User: Which surface of the ribonuclease P protein component from the Parcubacteria group does this nanobody cover?

Target: MKVLPRFQRLHQEKDIRKVLRFGQKRRDENLQLIFSPNPKPNSRACVIISKKIAKKAHERNKIRRQIQALLPKYLKSQPRPLDIIIRVNSQAEFKQKNFDNSLNRLWLNYGNFRSTRRH

Starting nanobody: QVQLVESGGGSVQAGGSLRLSCAASGQTSSILEMGWFRQAPGKEREGVAALDVDDGDTYYADSVKGRFTVSLDNAKNTVYLQMNSLKPEDTALYYCAAYVERYVGGIYIGFYAYWGQGTQVTVSA

Expert: It covers the target's N-terminal loop, a helix rich in arginine and lysine, and a nearby hydrophobic patch. All structures and binding effects here are computed predictions rather than experimental measurements. Numbering runs sequentially along each chain, with no antibody scheme.

User: The first step makes two binder substitutions, V104R and G110T. In CDR3, Val104 rests against target Glu13, and Gly110's backbone hydrogen-bonds to target Gln8. Does the variant lose predicted affinity?

Expert: Yes, a great deal. Arg104 only grazes Glu13, Thr110 meets target Arg64, and binder Glu101 packs less against target Arg60 and Arg64. Added bulk may disturb the loop's fit. The starting design remains the parent sequence, the best so far.

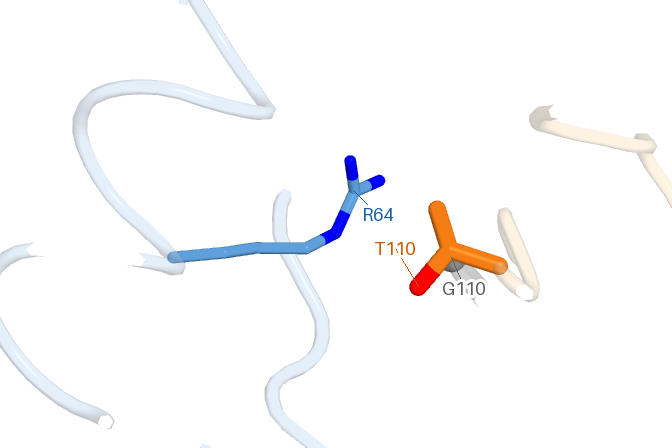
G110T beside target Arg64, with old side chains gray, new ones orange and target residues blue. The close-ups each come from a single predicted structure, whose polar contacts are dashed; the description keeps to bonds found in a majority of the models.

User: Do Y99L and F111S push predicted affinity up or down? In CDR3, Tyr99 brushes target Gln8, Asn61, Arg64 and Gln68, while Phe111 lies against target His11.

Expert: Up, and both enter the parent sequence. Leu99 skims target Arg9 and Asn61, and Ser111 has no lasting contact, but binder Val104 and Ile107 now reach target Ile16. Removing two rings may let CDR3 settle onto the hydrophobic patch, though neither substitution can be credited alone.

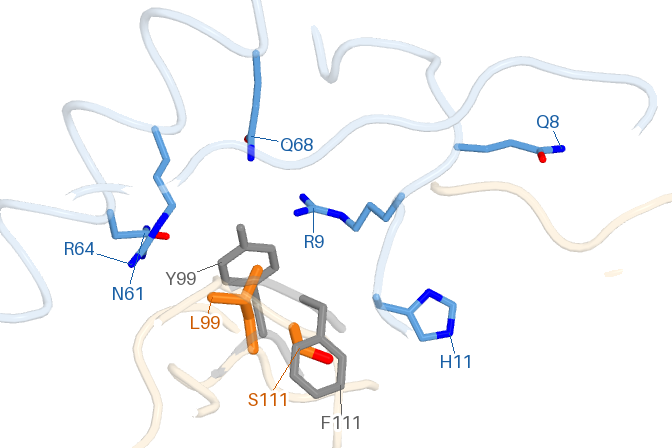
Y99L and F111S with target Gln8, Arg9, His11, Asn61, Arg64 and Gln68.

User: Gly110 now lightly touches target Arg9 and Arg64, and Tyr112, also in CDR3, grazes target Arg9 and Arg65. Where does G110T with Y112F land relative to the parent sequence?

Expert: Far below it in the predictions. The nanobody docks differently, with Thr110 pairing backbones with target Lys25 and Phe112 against target Phe22. The altered loop may no longer suit the original site.

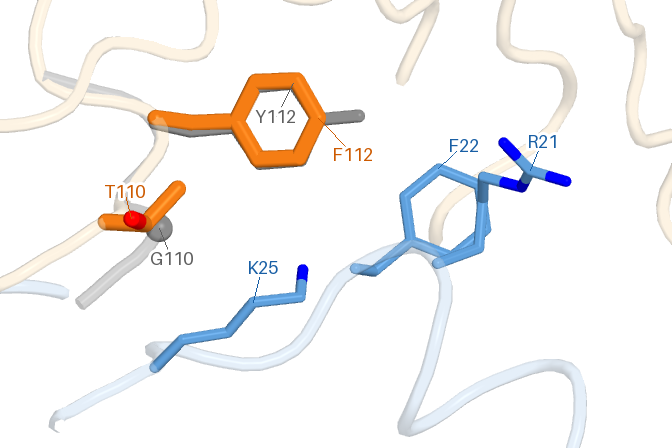
G110T and Y112F, with the binders superimposed, near target Arg21, Phe22 and Lys25.

User: Glu33 in CDR1 hydrogen-bonds to target Asn61 and forms a salt bridge with target Arg65. Val104 touches target Glu13 and Ile16. Do E33D and V104R make the binder stick better?

Expert: No, predicted binding is much worse. No reliable docking emerges, so contacts cannot explain it. Arginine may be a poor replacement for valine beside hydrophobic Ile16.

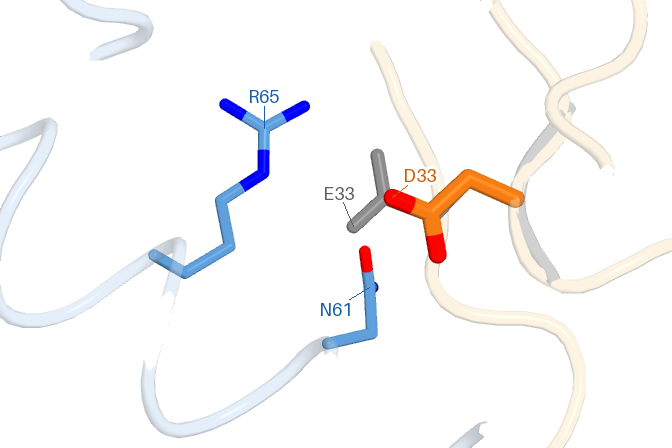
E33D, superimposed on the parent complex, with target Asn61 and Arg65.

User: Glu33 still holds target Asn61 and Arg65, and Ala50 in CDR2 just reaches target Leu4 and Arg65. If the binder carried E33D and A50E, would binding get stronger?

Expert: Yes, it is predicted to, and both join the parent sequence. Asp33 keeps both interactions, while Glu50 lies against Leu4 and bridges to Arg65. Binder Asp52 also gains Arg65, and Asp54 replaces Asp57 at target Lys62. Surrounding these positive charges with carboxylates probably helps. Asp33's tolerance here also casts suspicion on V104R in the previous step.

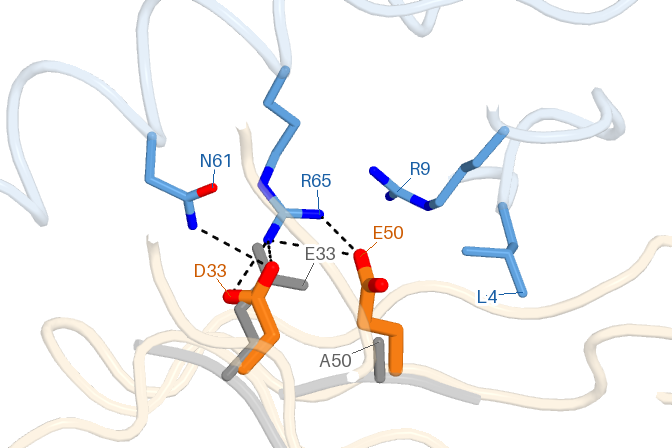
E33D and A50E with target Leu4, Arg9, Asn61 and Arg65.

User: In CDR2, Asp52 forms salt bridges with target Lys62 and Arg65, and Asp55 with Lys62. Does a variant with D52P and D55T lose predicted affinity?

Expert: Yes, heavily. Pro52 leans on Arg65, Thr55 hardly reaches it, and binder Asp54 also lets go of Lys62. New salt bridges elsewhere apparently cannot replace this acidic cluster.

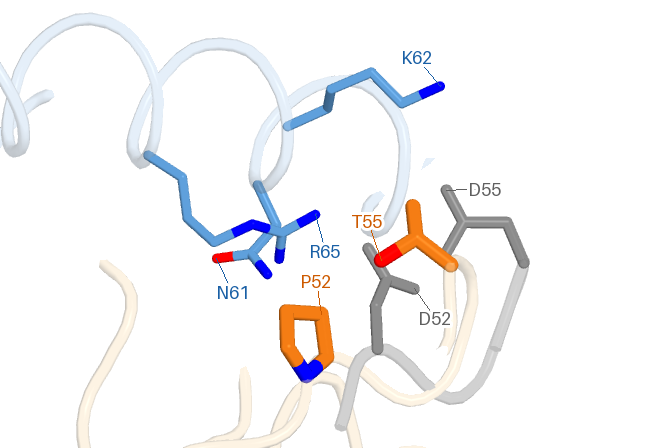
D52P and D55T with target Asn61, Lys62 and Arg65.

User: Which way do D52Y and D54Q move predicted affinity? Asp52 bridges target Lys62 and Arg65, while Asp54 bridges Lys62 and touches target His58.

Expert: Sharply down. Tyr52 hydrogen-bonds to the His58 backbone and rests on Arg65, and Gln54 stays against His58. Binder Asp55 loses its bridge to Lys62 too, suggesting that neutral polar contacts are no match for charge pairing here.

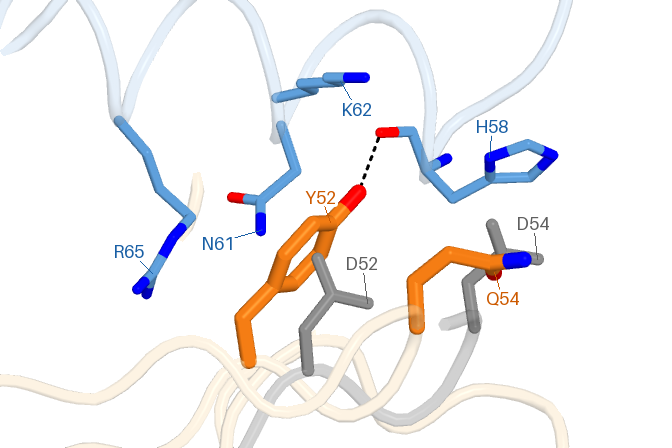
D52Y and D54Q with target His58, Asn61, Lys62 and Arg65.

User: Tyr59 in CDR2 covers target Lys2, Val3, Leu4 and Arg65, and Gly110's backbone now hydrogen-bonds to target Arg9. How does Y59S with G110I compare with the parent sequence?

Expert: It is predicted to fall far below. Ser59 keeps only Lys2 and Leu4, while Ile110 trades its hydrogen bond for contact with target Asn61 and Arg64. The salt bridges from binder Glu50 to Arg65 and binder Glu101 to Arg64 break. Both the missing ring and crowding at 110 could contribute.

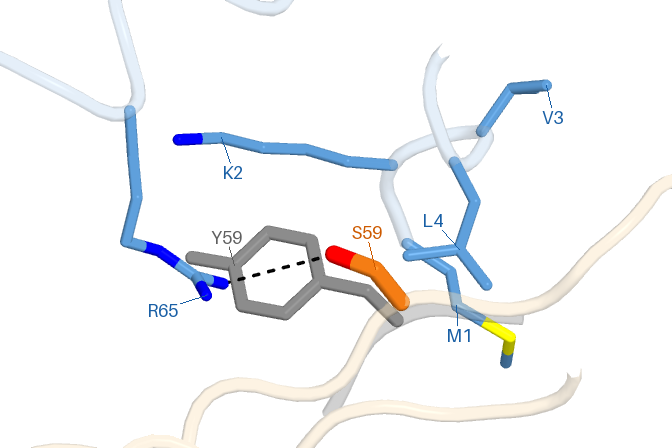
Y59S with target Met1, Lys2, Val3, Leu4 and Arg65.

User: Do D33S and G110S improve binding? Asp33 engages target Asn61 and Arg65, and Gly110 bonds to target Arg9.

Expert: No, modelled binding gets much worse. Ser33 offers only a hydrogen bond to Arg65, Ser110 shifts to target Arg64, and binder Val104 and Ile107 leave target Ile16. Even a small side chain at 110 may displace CDR3, though the lost charge could also matter.

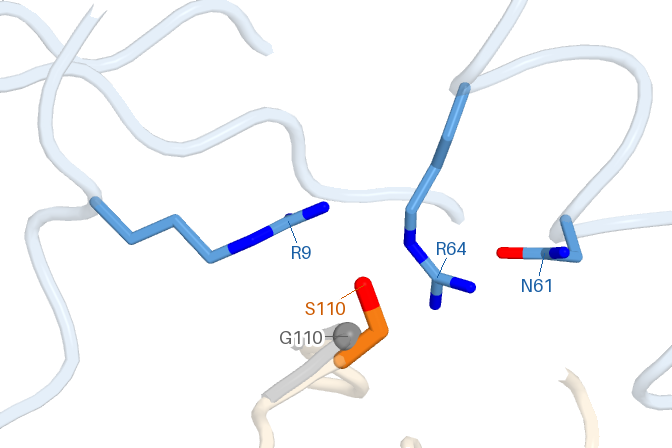
G110S with target Arg9, Asn61 and Arg64.

User: Glu101 in CDR3 forms salt bridges with target Arg60 and Arg64, as Asp52 does with target Lys62 and Arg65. Would D52S and E101D strengthen binding?

Expert: No, it is expected to weaken greatly. Asp101 keeps both bridges and touches target Ala57. Ser52 hydrogen-bonds to Arg65, but Lys62 loses its bridges to binder positions 52, 54 and 55, making D52S the likelier cause.

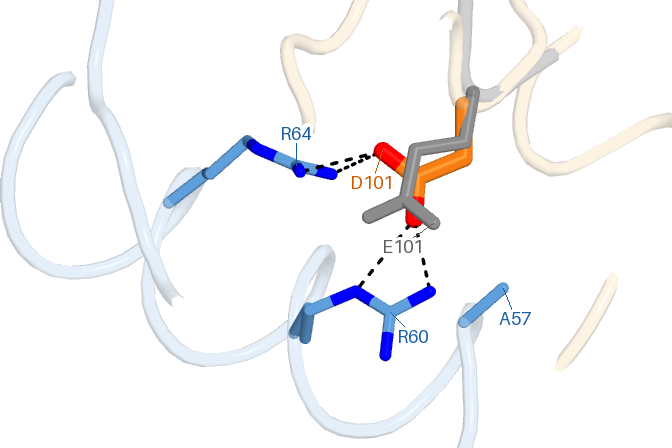
E101D with target Ala57, Arg60 and Arg64.

User: Leu99 skims target Arg9 and Asn61, while Ile107 in CDR3 nestles among target Ile16, Leu20 and Ile48. Do L99F and I107V cost predicted affinity?

Expert: Yes, affinity is lost in the model. Phe99 presses against target Arg64, and Val107 retains only Ile48. Either the returning ring at 99 or thinner hydrophobic contact could be responsible.

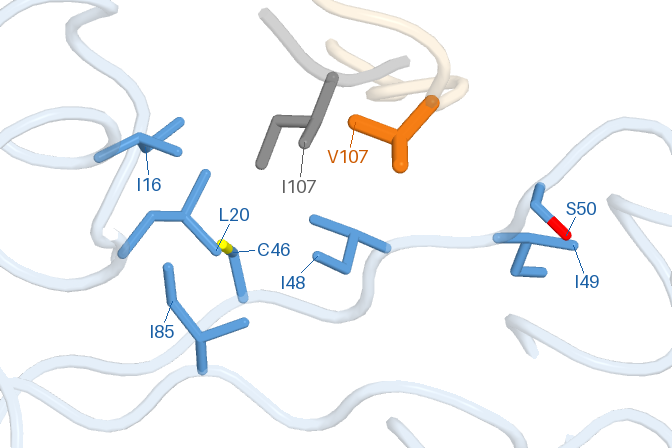
I107V with target Ile16, Leu20, Cys46, Ile48, Ile49, Ser50 and Ile85.

User: Does I107V paired with Y59W send predicted affinity up or down? Ile107 touches those same three residues, and Tyr59 spans target Lys2, Val3, Leu4 and Arg65.

Expert: Neither, it seems, so the parent sequence stays. Trp59 preserves the tyrosine's contacts, and Val107 again keeps only Ile48. Valine looks tolerable, which points toward L99F in the previous step, unless tryptophan is offsetting a loss.

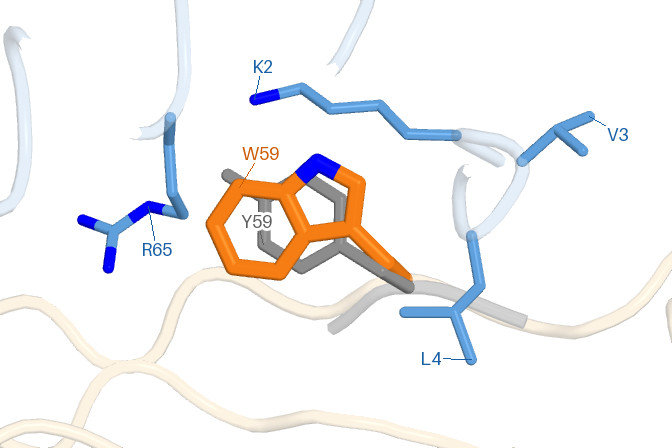
Y59W with target Lys2, Val3, Leu4 and Arg65.

User: Glu50 touches target Leu4 and bridges target Arg65, while Asp54 touches target His58 and bridges target Lys62. Where do E50A and D54R place the variant?

Expert: Below the parent sequence, by prediction. The binder adopts another orientation, with Ala50 against target Arg21 and Phe22, and Arg54 without a stable partner. Removing two acids and adding a positive charge probably disfavors the basic helix.

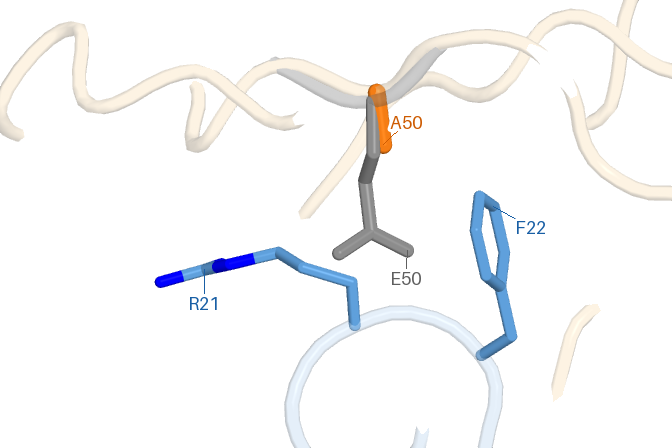
E50A, with the binders superimposed, near target Arg21 and Phe22.

User: Leu32 in CDR1 sits against target Ala57, His58 and Asn61, and Glu50 against target Leu4 and Arg65. Do L32A and E50A make the binder hold more tightly?

Expert: No, predicted binding is far worse. The docking changes, leaving Ala32 without steady contact and Ala50 on target Phe22. The starting design occupies the original site with Ala50, so losing leucine's grip on the helix plausibly contributes.

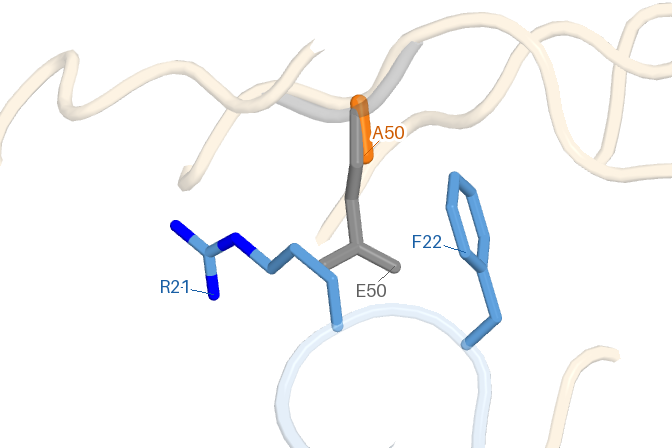
E50A near target Arg21 and Phe22, with parent and variant overlaid.

User: Would binding get stronger with D52N and D54L? Both aspartates pair with target Lys62, with Asp52 also reaching target Arg65 and Asp54 target His58.

Expert: No, it is predicted to weaken greatly. Asn52 only brushes target Asn61 and Arg65, Leu54 stays on His58, and binder Asp55 loses its Lys62 bridge. Asparagine resembles aspartate in shape, so charge seems to be what counts.

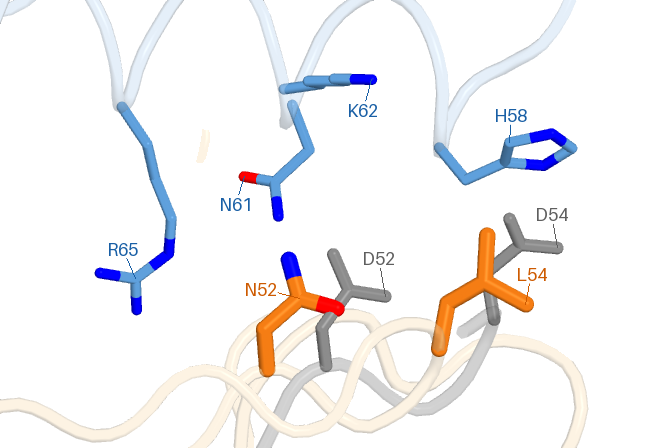
D52N and D54L with target His58, Asn61, Lys62 and Arg65.

User: Which design comes out best overall?

Expert: The one carrying E33D, A50E, Y99L and F111S. It is predicted to bind far better than the start, with a confidently modelled interface.

Final nanobody: QVQLVESGGGSVQAGGSLRLSCAASGQTSSILDMGWFRQAPGKEREGVAELDVDDGDTYYADSVKGRFTVSLDNAKNTVYLQMNSLKPEDTALYYCAALVERYVGGIYIGSYAYWGQGTQVTVSA

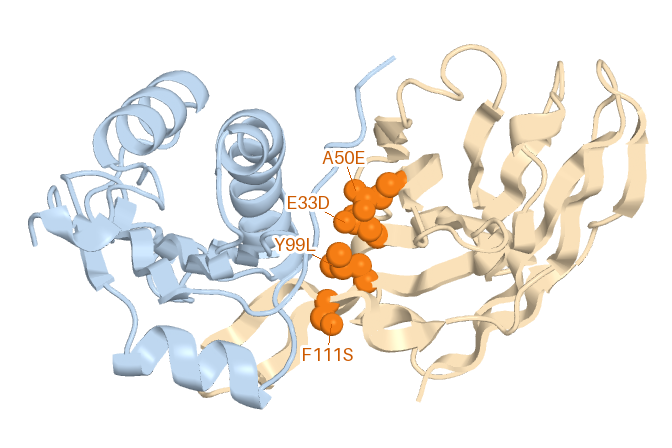
The whole final complex, with the target pale blue, the binder pale orange and side chains that differ from the start as orange spheres.

User: What does this target want from a binder?

Expert: The predictions favor acids facing its basic helix: binder positions 33, 50 and 52 around target Arg65, positions 52, 54 and 55 around target Lys62, and 101 at target Arg60 and Arg64. They also favor binder Leu32 against that helix, an aromatic at 59 over the target's N-terminus, and aliphatic side chains at 104 and 107 on the patch around target Ile16 and Ile48. Binder position 110 seems best as glycine, with the smaller leucine and serine at 99 and 111.

They argue against neutralizing the CDR2 acids, especially Asp52, placing arginine at 54 or 104, or adding a side chain at 110. Because every step changes two residues, these preferences for individual positions remain inferences.